# Mutating a nanobody against UPF0235 protein ENN35_05665

The target is the bacterial UPF0235 protein ENN35_05665.

Target sequence: MLHITEKNGGVIFAVRVLPRSSRSEIAGLHGGALKVRITAAPVEGKANEACVACIADFLGVPKSRVEIIAGSTAKNKRLFVAGMTRTQVESRINDL

Starting nanobody, numbered sequentially along the chain: EVQLVESGGGLVQAGGSLRLSCVASGITDGLRVMAWYRQPPGNERDWVATILGDVAVYADSVKGRFTVSRDNAKNTLYLQMNSLEPEDTATYYCWDFYRDIWGQGTLVTVSS

Modelled complex:
């Protein structure tokens, strides 16, 4: 189950980035984090851009609403997504 | 030590406008994610708006009437409140996400 904190007009949750994958996709849940596959090599700027893009697309929000708030140089990241509720995120996860 | 100070509150008639300011002091690395909250008398603190970079999101109750902006050169967050209603009466607080700090609040009273 994804641990989601709702505050500040948005949601906070953990992501585990899996680089060098064959495609970009949300790969399910593991250890309370949302697994995100990206095709990019783990070059900081490109991996972060791909992670943000994948999450934004998955949640149906513009990329500008997604912020990496911790772990920007790590595979384990925390993201803040503005303008969403816990229920909205849970609904998207249930559709995986 | 970083401190946030809100100002600009006061008494205004319904349909009127106010502009609130939130000045950050002791800042060394800027303001990235900031929010406005309000606490109506006798109620819990409610989220009003968040600004993330150049993007703002608003609670449904204020959308189209309130606008968040900021001046990074002055480390100041603004809340422009238009078409005020009595239901907007509250103490307004600014909040810094990364530092998890609140200001002391500024009271807005909207009379009918």
């Amino acid at each position: 189950m994804l641990h989601i904190t709702e505050k500040n007009g948005g949601v906070i949750f953990a992501v585990r980035v899996l680089p060098r994958s064959s495609r970009s996709e949300i790969a399910g849940l593991h250890g309370g984090a949302l697994k995100v596959r990206i095709t990019a090599a783990p070059v900081e700027g490109k991996a972060n851009e791909a992670c943000v893009a994948c999450i934004a697309d998955f949640l149906g929000v513009p990329k500008s609403r997604v912020e990496i708030i911790a772990g920007s140089t790590a595979k384990n990241k925390r993201l803040f997504v503005a303008g969403m509720t816990r229920t909205q995120v849970e609904s998207r996860i249930n559709d995986l | 030590e970083v401190q946030l100070v809100e100002s600009g509150g006061g008494l205004v008639q319904a349909g009127g406008s106010l502009r609130l300011s939130c000045v950050a002091s002791g800042i060394t690395d800027g303001l990235r994610v900031m929010a406005w909250y309000r606490q109506p008398p006798g109620n819990e603190r409610d989220w009003v708006a968040t600004i993330l970079g150049d993007v703002a999101v608003y609670a449904d109750s204020v959308k189209g009437r309130f606008t968040v902006s900021r001046d990074n050169a002055k480390n100041t967050l603004y809340l422009q409140m238009n078409s005020l209603e009595p239901e907007d009466t509250a103490t307004y607080y600014c909040w810094d996400f990364y530092r998890d700090i609140w200001g002391q609040g500024t009271l807005v009273t909207v009379s009918s």

All structures and binding outcomes here are computed predictions, not assay results.

## Mutant 1

The nanobody's Thr50 changes to Asp and Phe97 to Ser. Thr50, in CDR2, hydrogen-bonds to the backbone of target Asn8 and touches Phe80, while Phe97, in CDR3, rests against target Ile12, Ile69 and Phe80.

On a quick pass, the pair seems to hurt predicted binding. No reliable pose emerges, perhaps because polar side chains suit this hydrophobic patch poorly.

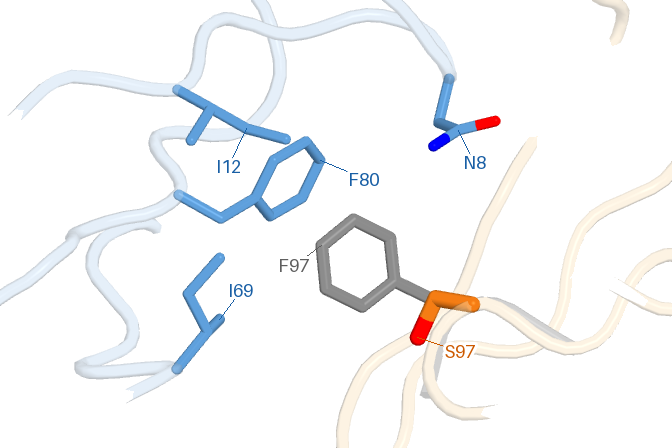
Phe97 to Ser, overlaid on the parent pose near target Ile12, Ile69 and Phe80, with the old side chain gray, the new one orange and target residues blue. Dashes in these pictures mark polar contacts in a single prediction; the text follows the consensus of the predictions, so the two can differ.

## Mutant 2

Thr50 becomes Ser and Leu52 becomes Gly. Leu52, also in CDR2, lies against target Arg65 in a helix and Glu67 in a strand.

The predicted outcome for target engagement is a loss. The placement is uncertain, but both mutations remove nonpolar bulk and may leave gaps.

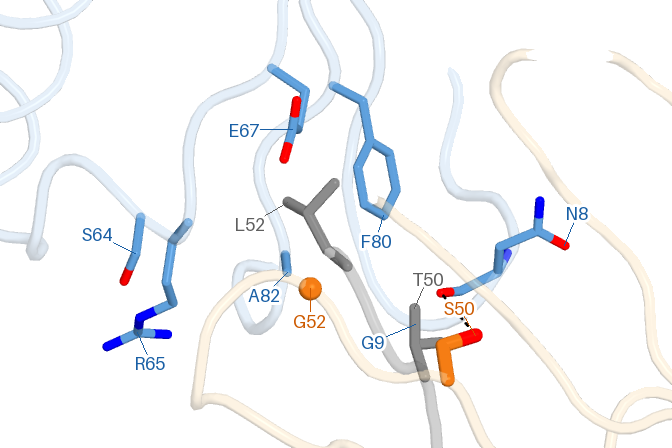
Thr50 to Ser and Leu52 to Gly near target Asn8, Arg65, Glu67 and Phe80.

## Mutant 3

Thr50 goes to Trp and Trp95 to Gln. Both original residues meet the target's Asn8 loop, and Trp95, in CDR3, also touches Lys7.

These mutations render the binder less potent in the prediction, with no dependable pose. Trp at 50 lacks the hydroxyl and may be too bulky, though Gln95 could also be responsible.

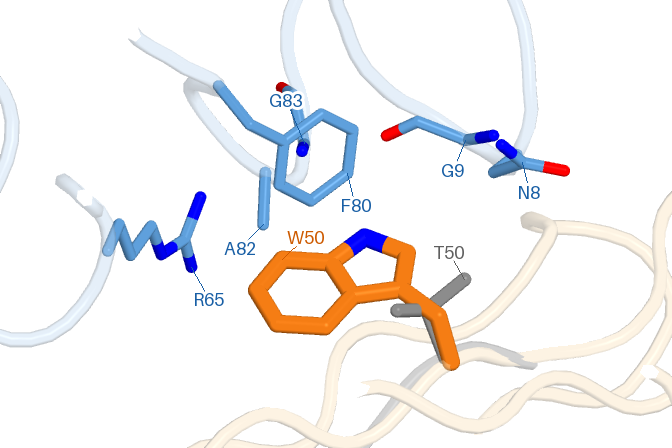
Thr50 to Trp, overlaid on the parent pose near target Asn8 and Phe80.

## Mutant 4

Arg32 changes to Gly and Leu52 to Ile. Both touch target Glu67, with which Arg32, in CDR1, forms a salt bridge.

In this mutant, modelled binding is diminished. Its contacts cannot be trusted, but Gly has no side chain to pair with the carboxylate, a plausible cost.

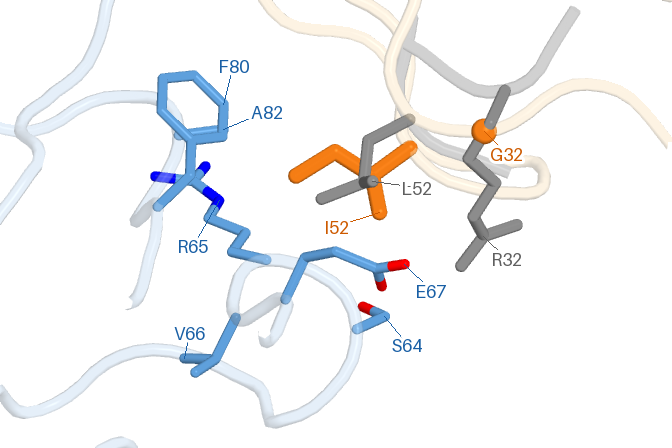
Arg32 to Gly and Leu52 to Ile near target Arg65 and Glu67.

## Mutant 5

Leu52 to Ile now accompanies Arg32 to His, altering the same two neighbors of target Glu67.

The predicted effect is weaker binding, again without a settled pose. His is shorter than Arg and mostly uncharged, so it probably cannot replace the salt bridge. Ile52 may contribute too.

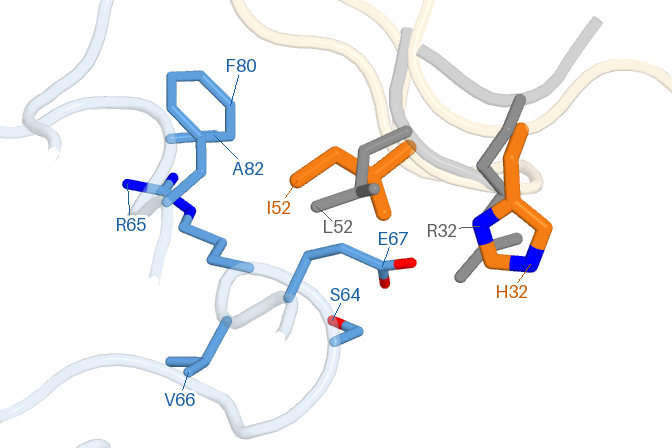
Arg32 to His and Leu52 to Ile near target Arg65 and Glu67.

## Mutant 6

Leu52, beside target Arg65 and Glu67, becomes His. Phe97, on the hydrophobic patch, becomes Gly.

At first look, this combination hurts predicted binding. The model cannot place it with confidence. Giving up two nonpolar side chains may be the cause.

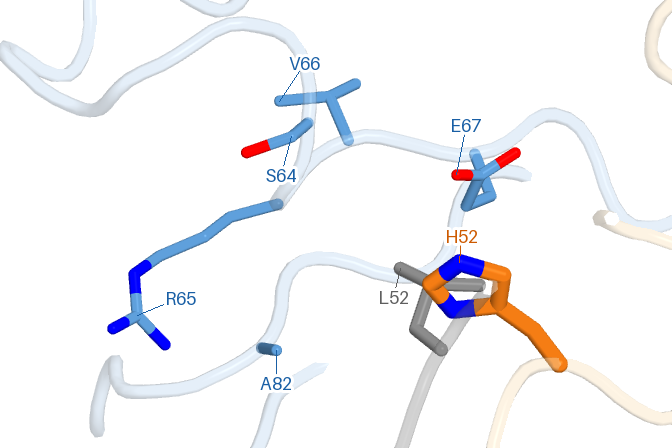
Leu52 to His near target Arg65 and Glu67.

## Mutant 7

Leu52 goes to Trp and Phe97 to Val, enlarging the side chain by target Arg65 and shrinking the one by Ile69.

The computed result is a loss of engagement, with the binding geometry unresolved. Both replacements are hydrophobic, so shape may be the problem. The starting nanobody remains the parent sequence.

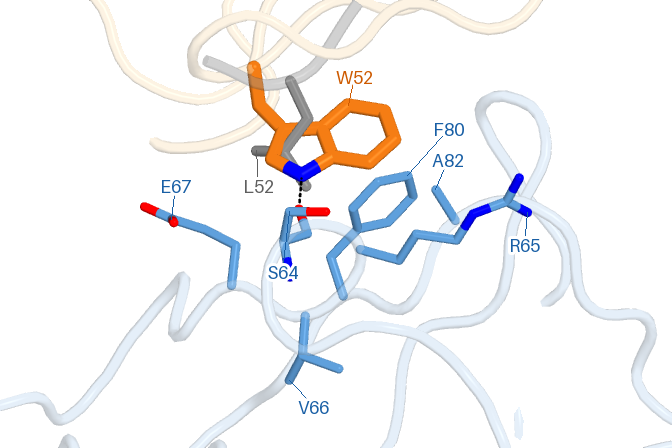
Leu52 to Trp near target Arg65 and Glu67.

## Mutant 8

Val33 changes to Leu and Leu52 to Val. Val33, in CDR1, only grazes target Phe80, while Leu52 spans Arg65 and Glu67.

The pair is predicted to make the binder far more potent, and this becomes the parent sequence. Leu33 now sits against Phe80, which Phe97 no longer contacts. Val52 keeps Glu67 but loses Arg65. Leucine's longer reach toward the aromatic ring plausibly explains the gain, although neither mutation is tested alone here.

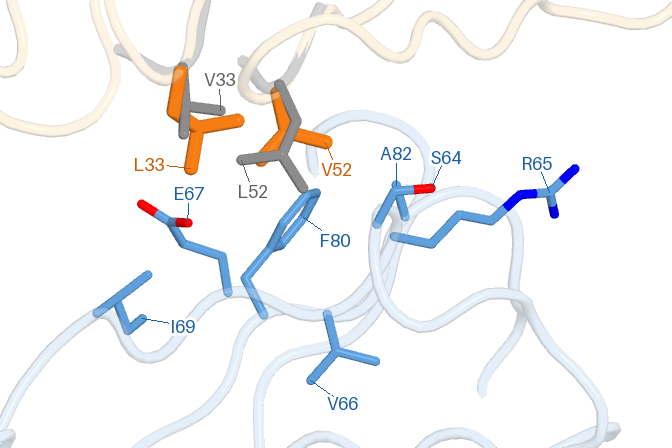
Val33 to Leu and Leu52 to Val near target Arg65, Glu67 and Phe80.

## Mutant 9

Arg32, the salt-bridge partner of target Glu67, becomes Asn.

Predicted binding is greatly diminished, and no credible pose remains. This single mutation shows that position 32 matters, probably because a short, neutral amide supplies neither arginine's reach nor its charge.

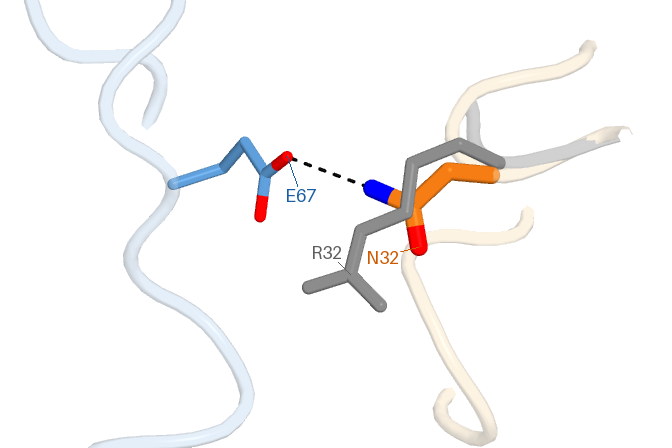
Arg32 to Asn beside target Glu67.

## Mutant 10

Arg32 goes to Lys and Val57 to Glu. Arg32 pairs with target Glu67, while Val57, in CDR2, touches Ala82 and Gly83.

The expected effect is much weaker predicted binding, and the pose is doubtful. Lys keeps the charge but lacks arginine's broad hydrogen-bonding group, and Glu brings a charge to a nonpolar contact. Either could be costly.

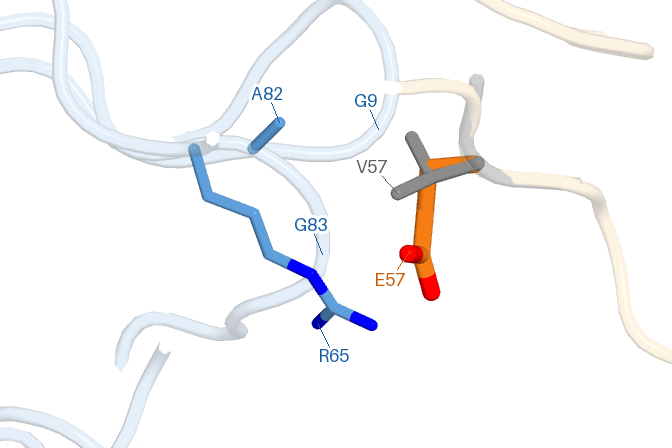
Val57 to Glu, overlaid on the parent pose near target Ala82 and Gly83.

## Mutant 11

Leu33, against target Phe80, changes to Met. Val55, a CDR2 residue touching target Ser64, changes to Leu.

A quick assessment suggests that these hurt predicted binding. Met33 still meets Phe80, and Leu55 contacts Arg65 instead of Ser64. Binder Arg32 loses its close packing with Glu67, as does Thr50 with Phe80, so the longer side chains may disturb their neighbors' fit.

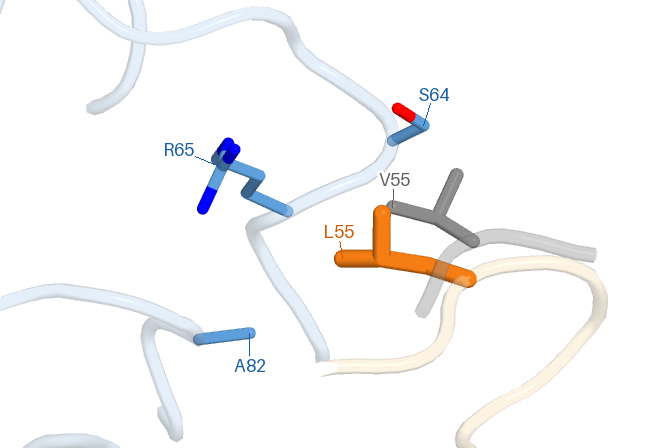
Val55 to Leu near target Ser64 and Arg65.

## Mutant 12

Arg32 becomes Lys and Tyr98 becomes Phe. Alongside the Arg32 salt bridge, Tyr98 in CDR3 hydrogen-bonds to target Glu67 and leans on Ile69.

The modelled outcome for engagement is a large loss. Lys32 hardly reaches Glu67. Phe98 touches Glu67 and Ile69 but has no hydroxyl to donate a hydrogen bond. Losing both polar links to the carboxylate is the likely reason.

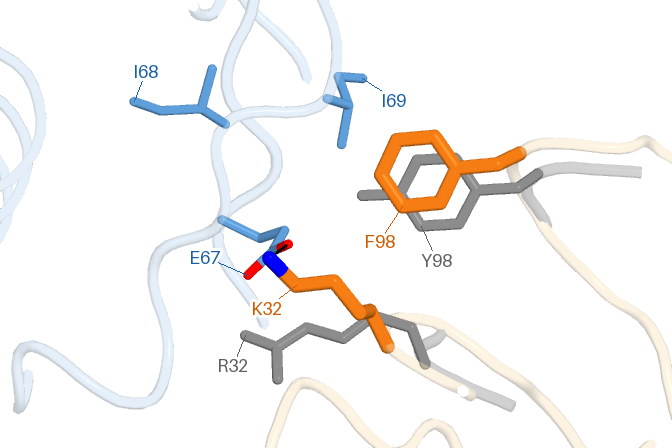
Arg32 to Lys and Tyr98 to Phe near target Glu67 and Ile69.

## Mutant 13

Trp95 goes to Leu and Phe97 to Ile. In the parent sequence, Trp95 touches target Asn8, and Phe97 touches Ile12 and Ile69.

The mutations render the binder more potent in the model, and both carry forward. Leu95 only brushes Asn8, while Ile97 now lies against it, away from Ile12 and Ile69. Binder Val55 loses contact with Ser64. These contacts do not explain the gain, but evidently neither aromatic ring is essential.

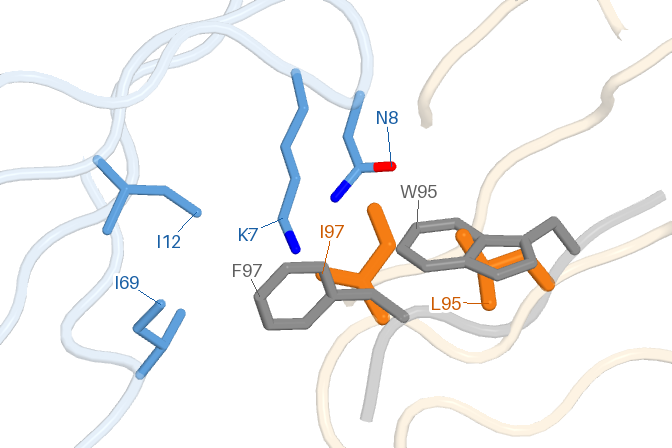
Trp95 to Leu and Phe97 to Ile near target Lys7, Asn8, Ile12 and Ile69.

## Mutant 14

Val52, which in the current parent sequence touches target Glu67 and Phe80, returns to Leu.

Computed binding is enhanced, making this the new parent sequence. Leu52 trades Phe80 for Arg65 while keeping Glu67, and binder Val55 regains Ser64. The longer side chain seems to fit the edge of the target helix better. This also suggests that Leu33 drove the gain in mutant 8.

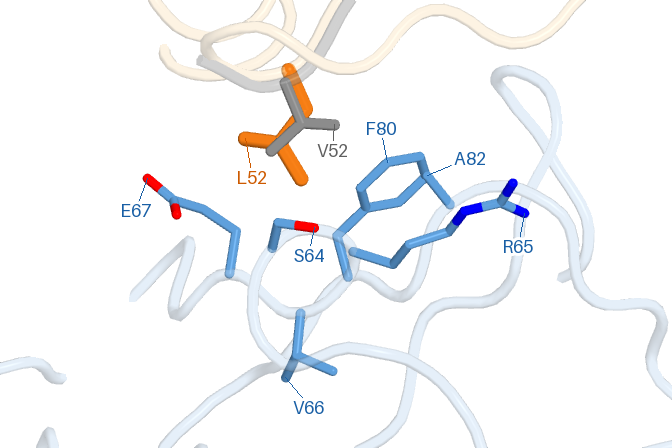
Val52 to Leu near target Arg65, Glu67 and Phe80.

## Mutant 15

Thr50 changes to Glu and Leu52 to His. Thr50 links the target's Asn8 backbone and Phe80, while Leu52 covers Arg65 and Glu67.

Binding is predicted to become much weaker, and the model finds no convincing arrangement. Glu cannot donate a hydrogen bond as Thr can and would put a charge near Phe80, while His removes an aliphatic contact. Their separate effects are unknown.

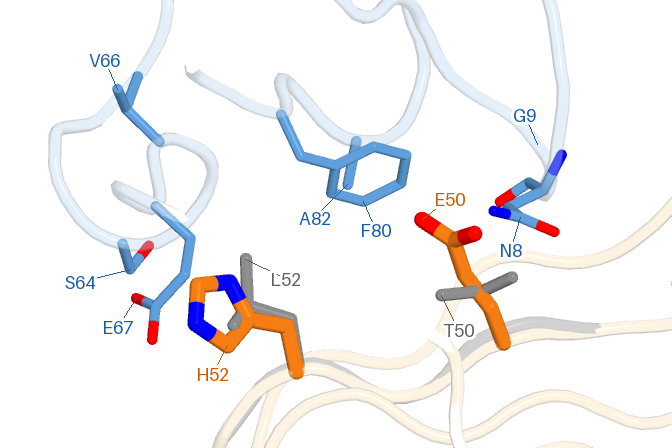
Thr50 to Glu and Leu52 to His, overlaid on the parent pose near target Asn8, Glu67 and Phe80.

## Mutant 16

Leu33, against target Phe80, becomes Trp. Tyr98, which hydrogen-bonds to Glu67 and touches Ile69, becomes Phe.

On a quick pass, the pair seems to hurt predicted binding badly. Trp33 reaches both Ile69 and Phe80, and binder Leu52 gains Phe80. Phe98, however, loses Glu67 and only skims Ile69. The bulky indole may crowd it, and the added contacts apparently cannot offset the missing hydrogen bond.

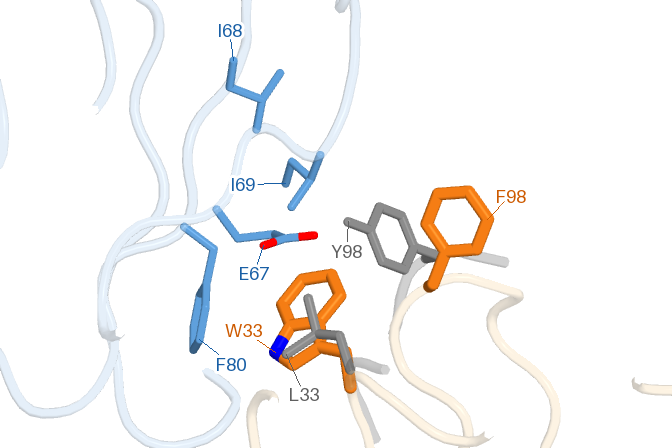
Leu33 to Trp and Tyr98 to Phe near target Glu67, Ile69 and Phe80.

## What this target wants from a binder

The best design is mutant 14, which differs from the start by Val33 to Leu, Trp95 to Leu and Phe97 to Ile. It is predicted to bind far better, with a confidently modelled interface.

Final sequence: EVQLVESGGGLVQAGGSLRLSCVASGITDGLRLMAWYRQPPGNERDWVATILGDVAVYADSVKGRFTVSRDNAKNTLYLQMNSLEPEDTATYYCLDIYRDIWGQGTLVTVSS

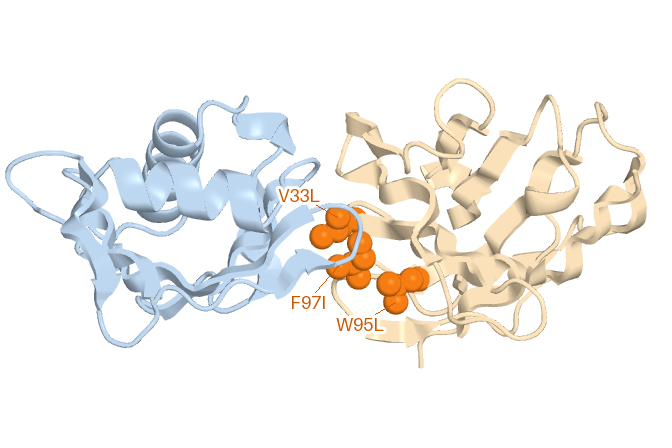
The final complex, with the target pale blue, the binder pale orange and side chains that differ from the start as orange spheres.

The predictions favor two polar partners for target Glu67: a salt bridge from binder Arg32 and a hydrogen bond from Tyr98. Only the importance of Arg32 is isolated by a single mutation. The target's Asn8 loop takes hydrogen bonds from Thr50 and framework Tyr37, with framework Trp47 resting against it. Those two framework residues are never varied.

Elsewhere, the predictions favor medium-sized aliphatic side chains on the binder: Leu33 against target Phe80, Leu52 across Arg65 and Glu67, and the Leu95 and Ile97 pair near Asn8. Val55 and Val57 supply small contacts with target Ser64 and Ala82.

They disfavor replacing Arg32, even with Lys, removing the Tyr98 hydroxyl, exchanging Thr50, adding acidic residues at 50 or 57, and placing bulky rings at 33 or 52. Most of these warnings come from paired mutations, so the blame for any one residue remains tentative.